# Reading a two-helix binder, one pair of substitutions at a time

Target, an HTH araC/xylS-type domain-containing protein from Collinsella (possibly one domain of it): MLADLCAALITHLIRSNEPDIASQESVKKDSELVGRIHEYVAQHYREGRLSALADELGYDTSYLSAYIKRETAHTFKQLVNEERMRHAIRMLRNSQEPIYKIAQNVGISNLTQFYRRFHEYAGMTPQEYRTSPLR

Starting binder, a minibinder of 67 residues: SIVEEEKRIINAMKAIVDSAMKSVQQAVGETFVKDSPDSDKILSQLNSIYESLSEMYKKLDEMLAAL

This is the structural model for those sequences.
């Protein structure tokens, strides 16, 4: 009863001070767009490209690039690299797959680049990570 | 059969290439940790060898699939 009344008053005050409908719809659309960007990265981190995402969403590639950086503080490439490293860690923990196969599996064909990116992400090499105490 | 023998040979070659890629992987890891003045040159050479081995593995897979 009282909580419902407070919620109604807060909603009224928000609507009374809100920008127009277009601004509200723009904010909701931006929130949904960030979610779709993260979903794409989670599904396509091996091979995903910004241009393909832009085409799927119906945006100009340059616009989407700036949007991602503004909203997530990361570039598309950084989001992809983070996802690749999360998967690499899971494979290092949960399998005995050779490190070169893990690099291939997460979409990094250059083995030395995989070592550099993993070291930047985890603070150690993939071999060190695999042999370290439980994490 | 001739096809079965060809498959056996291709799989044996894939195993050899796989073993070589594991050896290169170990050398990359050791060179990366050592981080000597020559490490960047050695890593570049090791990556070139790795890419050649990876291409050989891919070609062997293509030959196997064509049988």
């Amino acid at each position: 009863m009282l909580a419902d009344l407070c919620a109604a008053l807060i909603t009224h005050l928000i609507r009374s001070n809100e920008p127009d409908i277009a601004s509200q719809e723009s904010v909701k659309k931006d929130s949904e767009l960030v979610g779709r960007i993260h979903e794409y990265v989670a599904q396509h981190y091996r091979e995903g490209r910004l241009s393909a995402l832009a085409d799927e969403l119906g945006y100009d590639t340059s616009y989407l690039s700036a949007y991602i950086k503004r909203e997530t503080a990361h570039t598309f490439k950084q989001l992809v690299n983070e996802e690749r490293m999360r998967h690499a860690i899971r494979m290092l923990r949960n399998s005995q797959e050779p490190i070169y196969k893990i690099a291939q599996n997460v979409g990094i064909s250059n083995l030395t680049q995989f070592y550099r990116r993993f070291h930047e992400y985890a603070g150690m090499t993939p071999q060190e990570y695999r042999t370290s105490p439980l994490r | 059969s001739i096809v079965e023998e060809e498959k056996r040979i291709i799989n044996a070659m894939k195993a050899i290439v796989d073993s070589a890629m594991k050896s290169v992987q170990q050398a990359v890891g050791e060179t990366f940790v050592k981080d000597s003045p020559d490490s960047d040159k050695i890593l570049s050479q090791l990556n070139s060898i790795y890419e050649s081995l990876s291409e050989m593995y891919k070609k062997l897979d293509e030959m196997l699939a064509a049988l």

Proteins with this type of domain are typically transcription regulators that grip DNA through helix-turn-helix motifs. The binder's site here is built mostly from target helices: I99, Y100, K101 and Q104 on one stretch, L111, T112, Y115, R116 and H119 on another, and Q127 and E128 beyond. Target loops add P98, S109, N110 and T125. The surface is therefore mixed, with aromatic rings and greasy patches beside positive charges and exposed backbone.

Two binder helices met this surface in the starting model. On helix 1, D18 hydrogen-bonded to target Y100 and paired with the charge of K101, M21 and K22 lay against Y100, and Q25 hydrogen-bonded to the backbone of I99 and Y100. Further along, V28 covered L111, T112 and Y115, while F32 sat among Y115, R116, H119 and T125. On helix 2, L43 touched T112, N47 reached the backbone of L111, and Y50 contacted Y100, L111 and Q104.

Structures and outcomes alike are computed: a structure prediction model scored each interface, and nothing was tested in the lab. Each trial changed two residues of the template, the best design so far, and a pair was kept only if it outscored that template.

## Trial 1: S36T and N47Q

Both substitutions swapped one polar side chain for a slightly larger one, S36T in the loop and N47Q on helix 2. The variant scored above the starting design, so both changes entered the template. Binder residue 36 touched nothing on the target before or after. At 47, asparagine had hydrogen-bonded to the backbone of target L111 and rested on T112; glutamine bonded to the backbone of both and also lay against N110. The longer side chain probably helped by reaching more of this exposed backbone.

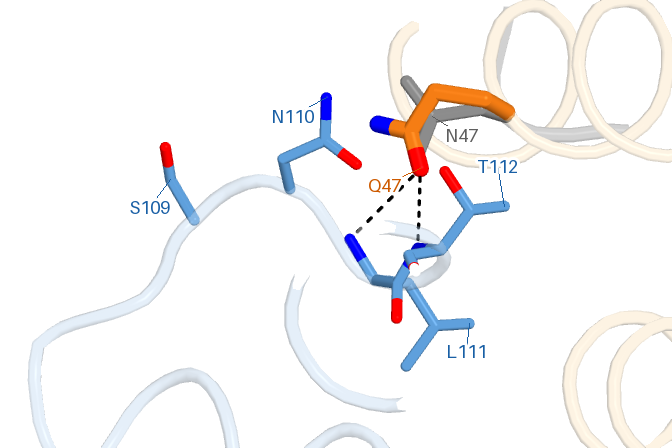
Close-up of N47Q on the binder, old side chain gray and new one orange, with target residues S109, N110, L111 and T112 in blue. These views use one predicted model apiece and draw its polar contacts as dashes; the text follows the consensus of the predictions, so the two can differ.

## Trial 2: Q25E and F32K

On helix 1, Q25E introduced a negative charge and F32K replaced an aromatic ring with a positive one. This variant was a far poorer predicted binder, and the template stood. Q25 had hydrogen-bonded to the backbone of target I99 and Y100, and F32 had lain against Y115, R116, H119 and T125. The model no longer placed the variant reliably, so its new contacts cannot be read. A lysine beside R116 puts like charges together, a likely part of the problem, but the pair was never split.

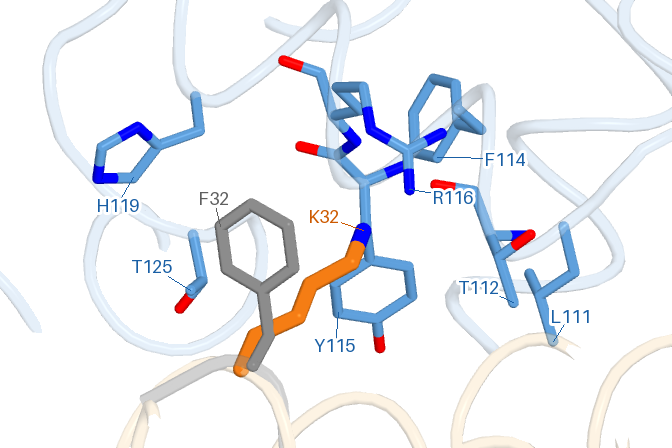
Close-up of F32K on the binder, the variant laid onto the earlier design's pose, with target residues including Y115, R116, H119 and T125.

## Trial 3: V33I and S54Q

V33I added a little nonpolar bulk near the end of helix 1, and S54Q lengthened a polar side chain on helix 2. Predicted binding was essentially unchanged, so neither was kept. V33 had only grazed target T125 and E128; I33 rested more firmly on E128. Q54 made slight contact with Q104 and S109, where S54 had met Q104 alone. Both positions lie at the margin of the interface, which may be why the extra size counted for little.

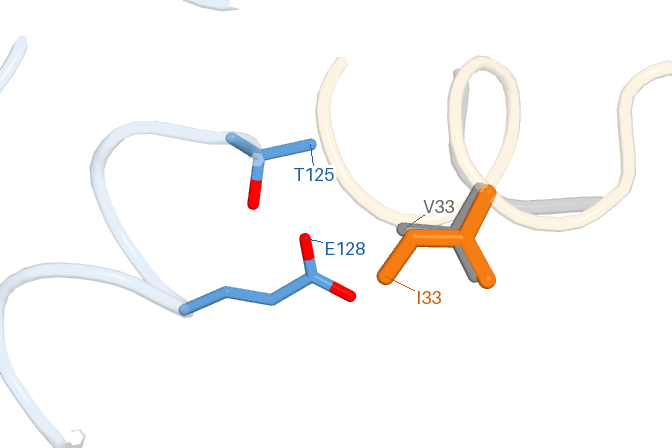
Close-up of V33I on the binder, with target residues T125 and E128.

## Trial 4: F32P and Q47L

F32P placed a proline in helix 1, and Q47L exchanged the recently gained glutamine for a nonpolar side chain. By the model, the variant was far less likely to bind, and the template was unchanged. F32's contacts with target Y115, R116, H119 and T125 and Q47's hydrogen bonds to the backbone of L111 and T112 were both at stake, and no dependable arrangement replaced them. Proline tends to disrupt helices and leucine's side chain cannot hydrogen-bond, so either change could have done the harm.

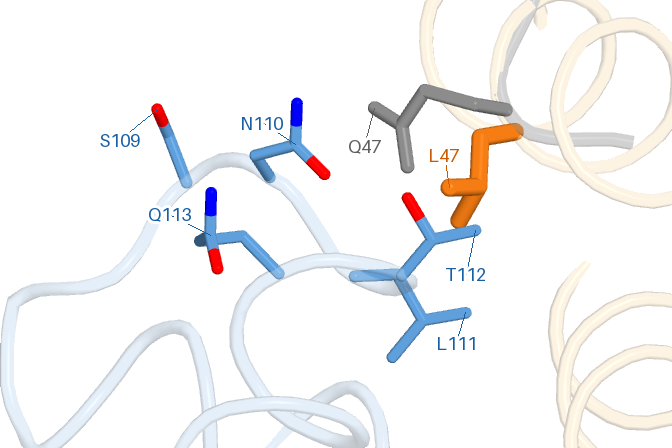
Close-up of Q47L on the binder, the variant laid onto the earlier design's pose, with target residues including N110, L111 and T112.

## Trial 5: G29H and M63Q

G29H gave a bare position on helix 1 a large polar ring, while M63Q made a distant part of helix 2 more polar. Predicted binding was stronger, and both substitutions joined the template. G29 had merely brushed target Y115. H29 hydrogen-bonded to T125 and lay against T125, Q127 and E128, a polar patch that plausibly suits histidine. Residue 63 met no target residue in either design, so H29 is the likelier source of the gain. There were costs: D18 lost its salt bridge with K101, and F32 its contact with T125.

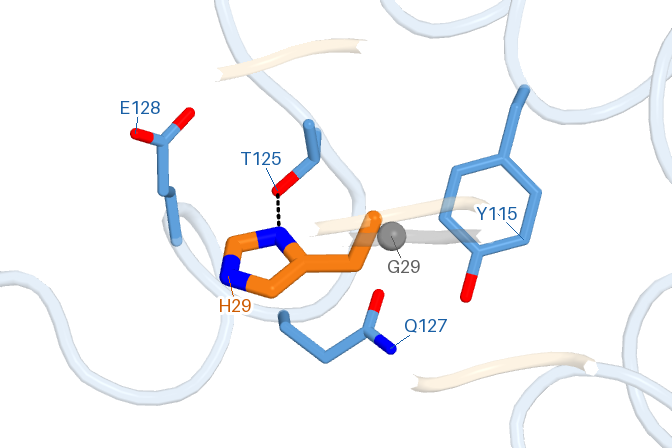
Close-up of G29H on the binder, with target residues Y115, T125, Q127 and E128.

## Trial 6: S19A and Y57D

S19A removed a hydroxyl from helix 1, and Y57D turned an aromatic residue of helix 2 into an acid. The variant scored level with the template, which stayed as it was. Neither binder position touched the target before or after, in keeping with the flat result.

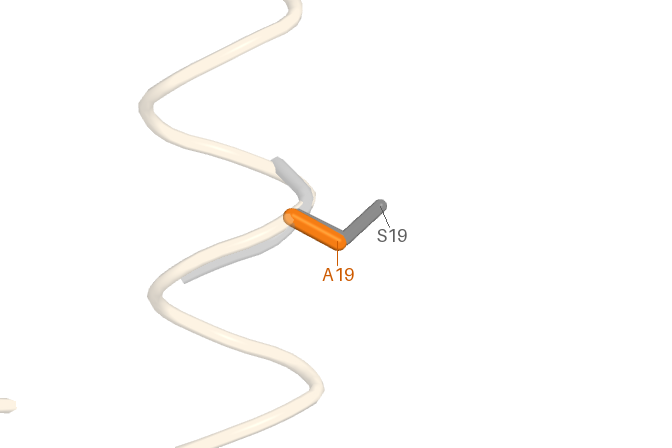
Close-up of S19A on the binder, where no target residue is close enough to be drawn.

## Trial 7: E30D and L60I

These were conservative swaps: E30D shortened an acid on helix 1, and L60I reshaped a nonpolar side chain on helix 2. Even so, the variant was expected to be a weaker binder, and the pair was dropped. Neither residue met the target in either version. Elsewhere, D18 regained its salt bridge with target K101 while Q47 lost its hydrogen bond to T112. These contacts do not clearly explain the drop.

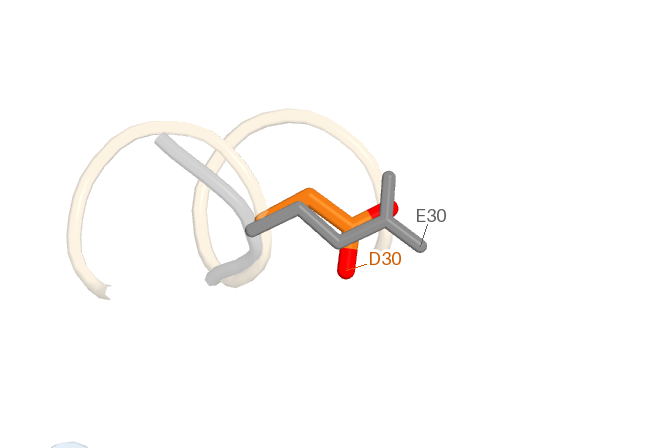
Close-up of E30D on the binder, where no target residue is close enough to be drawn.

## Trial 8: S44D and Y57D

Helix 2 received two acids, S44D and Y57D. Predicted binding was about the same, and the template carried on without them. Neither position contacted the target with the old or new side chain, so added charge here probably had little to act on.

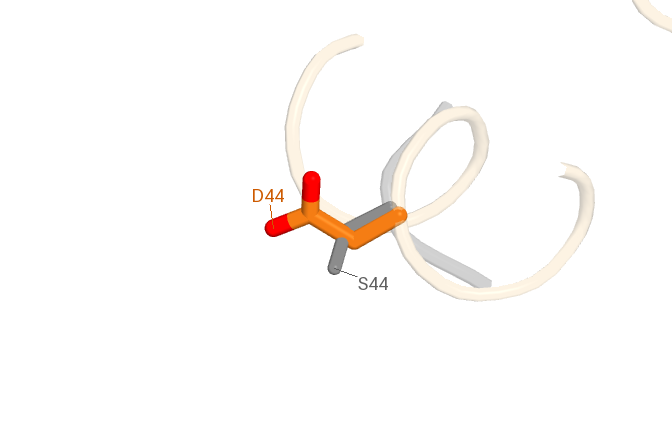
Close-up of S44D on the binder, where no target residue is close enough to be drawn.

## Trial 9: K22D and Y57D

K22D reversed a charge at the edge of the helix 1 interface, again alongside Y57D. The variant matched the template closely and was not adopted. K22 had rested on target P98; D22 made only faint contact with P98 and Y100, and neighboring D18 lost its hydrogen bond to Y100. Since P98 is nonpolar and offers no charge to pair with, the sign of the charge at 22 may matter little.

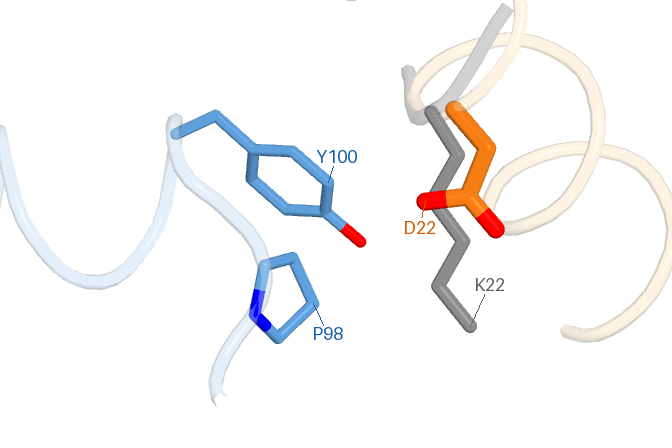
Close-up of K22D on the binder, with target residues P98 and Y100.

## Trial 10: Q25E and L43E

Two more acids were tried, Q25E on helix 1 and L43E on helix 2. The result was a poorer predicted binder, though not drastically so, and the template held. E25 kept the hydrogen bonds to the backbone of target I99 and Y100 and added contact with P98. E43 gave up L43's contact with T112 for a salt bridge with R116, and D18 regained its own with K101. The new charge pairs evidently did not make up for whatever was lost, perhaps L43's nonpolar contact, but the two substitutions cannot be separated.

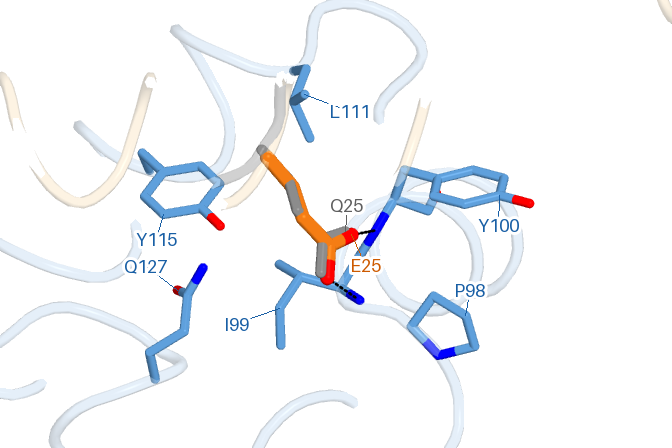
Close-up of Q25E on the binder, with target residues including P98, I99, Y100, Y115 and Q127.

## Trial 11: D18M and F32Y

D18M replaced an acid with a long nonpolar side chain, and F32Y added a hydroxyl to the aromatic ring, both on helix 1. The variant scored below the template, which was retained. M18 lost the hydrogen bond to target Y100 and only skimmed Y100 and K101. Y32 still lay against Y115 and R116 and hydrogen-bonded to the backbone of R116, but no longer touched H119. The lost polar contact at 18 is one plausible cause; the tyrosine may share the blame.

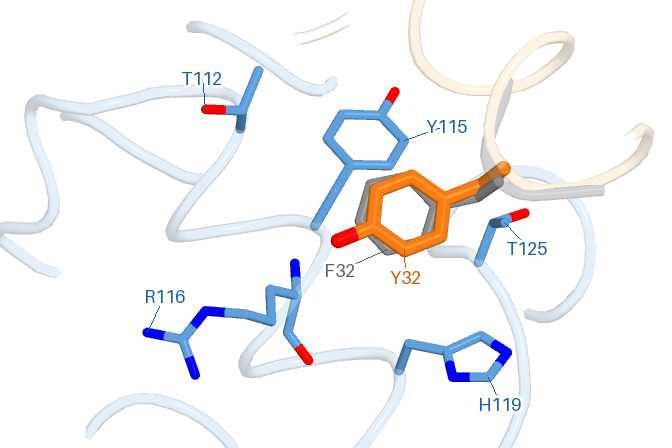
Close-up of F32Y on the binder, with target residues including Y115, R116 and H119.

## Trial 12: V24A and Q25N

Neighbors on helix 1 were both shortened, V24A and Q25N. Predicted binding was far weaker, and neither was kept. V24's light touch on target L111 vanished. N25 still met I99 and hydrogen-bonded to Y115, but the side-chain bonds to the backbone of I99 and Y100 were gone, as were residue 25's backbone bonds to Y115 and Q127. V28 and Q47 also lost contacts with T112, while H29 gained one with Y115 and F32 one with T125. Asparagine is probably too short to do glutamine's job here, though V24A was never tested apart.

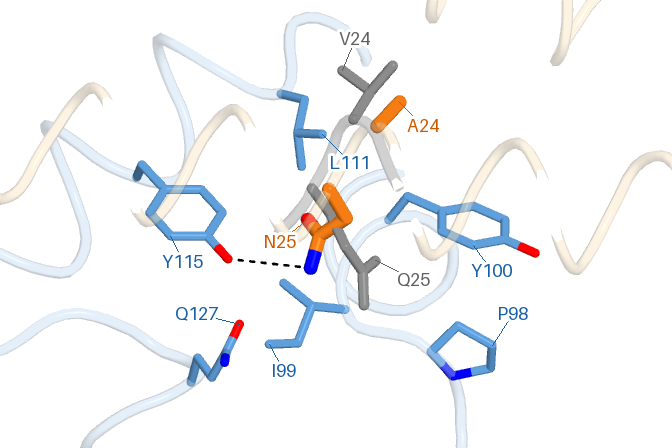
Close-up of V24A and Q25N on the binder, with target residues including I99, Y100, L111, Y115 and Q127.

## Trial 13: L43H and Q47L

On helix 2, L43H brought in a polar ring and Q47L a nonpolar chain. The variant fell far below the template, which remained in place. L43 had covered target T112, and Q47 had hydrogen-bonded to T112 and to the backbone of L111 and T112 while lying against N110. The modelled complex was too uncertain to show what took their place. Leucine's inability to replace those hydrogen bonds is a reasonable suspect, with L43H a possible accomplice.

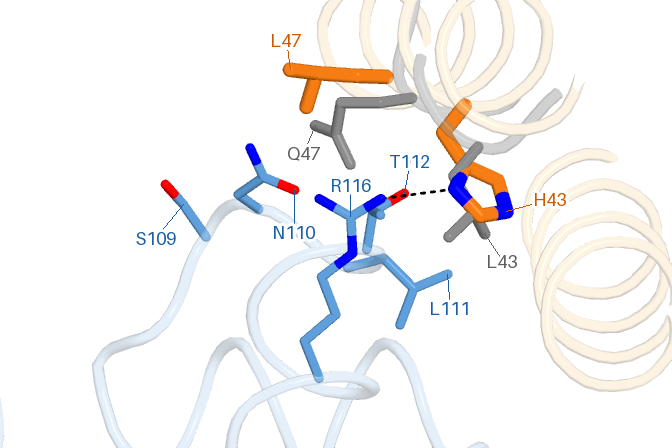
Close-up of L43H and Q47L on the binder, with target residues including N110, L111, T112 and R116.

## Trial 14: H29S and Q47R

H29S cut back the histidine on helix 1, and Q47R put a long positive side chain on helix 2. By the model, this design was much less likely to bind, so the template kept both original residues. H29 had bonded to target T125 and rested on Q127 and E128; Q47 had held the L111 and T112 backbone. No trustworthy pose showed whether any of this survived. Serine is too small to cover the same patch, and arginine adds bulk and charge, so both are candidates.

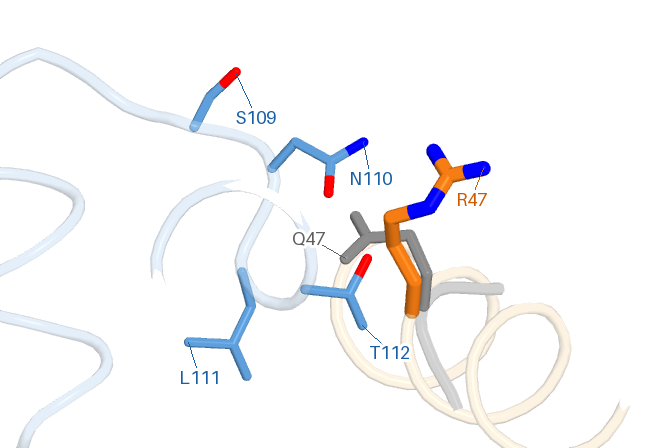
Close-up of Q47R on the binder, the variant laid onto the earlier design's pose, with target residues S109, N110, L111 and T112.

## Trial 15: D18N and F32A

D18N removed a negative charge, and F32A stripped an aromatic ring down to a methyl group. The variant was expected to be a far weaker binder, and the template did not change. D18 had hydrogen-bonded to target Y100, while F32 had covered Y115, R116 and H119. The model gave no firm placement for the replacements. Alanine's small size would leave much of that surface uncovered, a likely contributor, although D18N came with it.

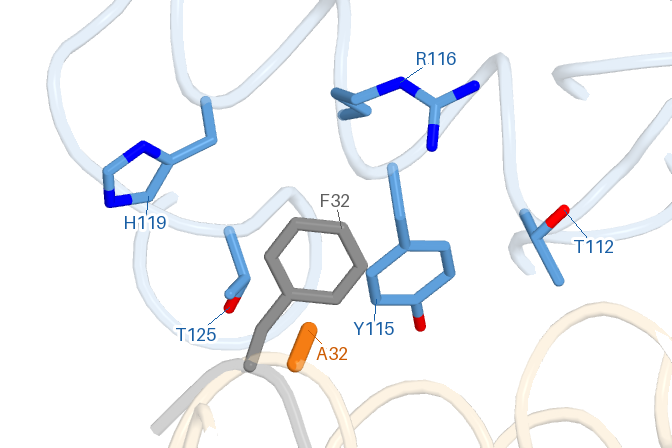
Close-up of F32A on the binder, with target residues including Y115, R116 and H119.

## Trial 16: M21T and F32L

M21T shortened a nonpolar side chain, and F32L kept a nonpolar one but lost the ring. It was a far poorer predicted binder, and neither substitution was carried forward. T21 still lay against target Y100. L32 kept only Y115, losing R116 and H119, and Q47 lost its hydrogen bond to T112. Leucine's lack of an aromatic ring may explain the narrower contact, but M21T's share is unknown.

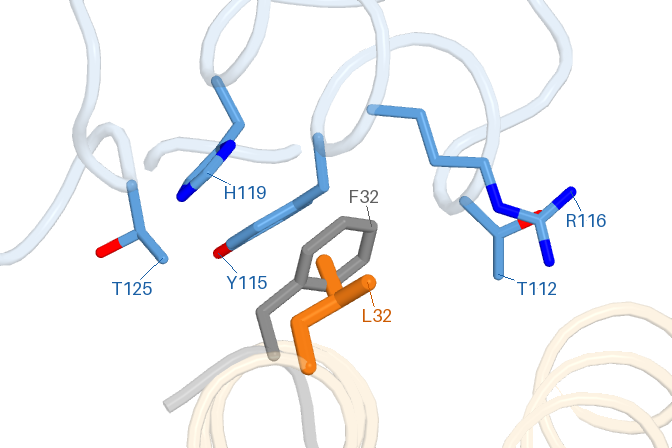
Close-up of F32L on the binder, with target residues including Y115, R116 and H119.

## The final design

The best design was the template from trial 5, carrying S36T, N47Q, G29H and M63Q. It was predicted to be a far stronger binder than the starting design, with a confidently modelled interface.

Final binder: SIVEEEKRIINAMKAIVDSAMKSVQQAVHETFVKDTPDSDKILSQLQSIYESLSEMYKKLDEQLAAL

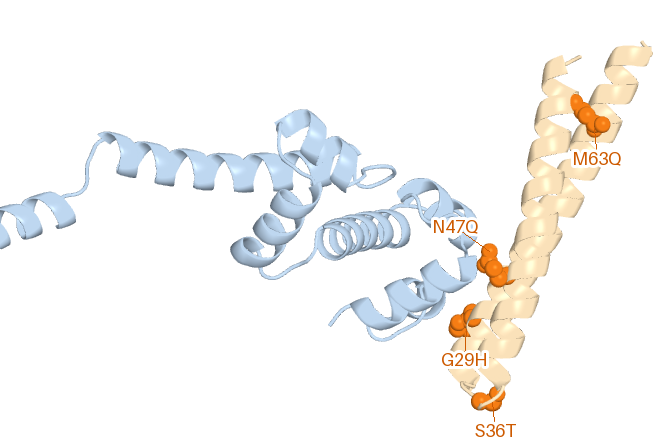
The whole final complex, target pale blue and binder pale orange, with the side chains that differ from the start as orange spheres.

## What this target wants from a binder

The predictions favor a long, uncharged hydrogen-bonding side chain at binder position 47, facing the backbone of target L111 and T112. Glutamine did better than asparagine there, and every variant with leucine or arginine fell far behind, though always with a partner change. Position 25 also seems to want glutamine's length: asparagine coincided with a large loss, while glutamate could keep the same bonds yet never appeared in an improved design.

At position 32, the predictions favor phenylalanine against target Y115, R116 and H119. Lysine, proline, alanine and leucine all accompanied large losses, and tyrosine a smaller one; none was tested alone. Histidine at 29 suits the polar patch of T125, Q127 and E128 better than glycine, and probably better than serine. Leucine at 43, against T112, looks preferable to glutamate or histidine, and an acid at 18, near Y100 and K101, is the prudent choice, with less certainty in both cases.

Y50, V28 and D40, which pairs with target R116 in the final model, also contribute contacts but were never varied. Position 22 tolerated a reversed charge, and position 57, away from the target, tolerated an acid. Distance from the target is no guarantee of safety, however, as E30D with L60I showed. Above all, the predictions advise against trading away the ring at 32 or the hydrogen-bonding reach at 25 and 47.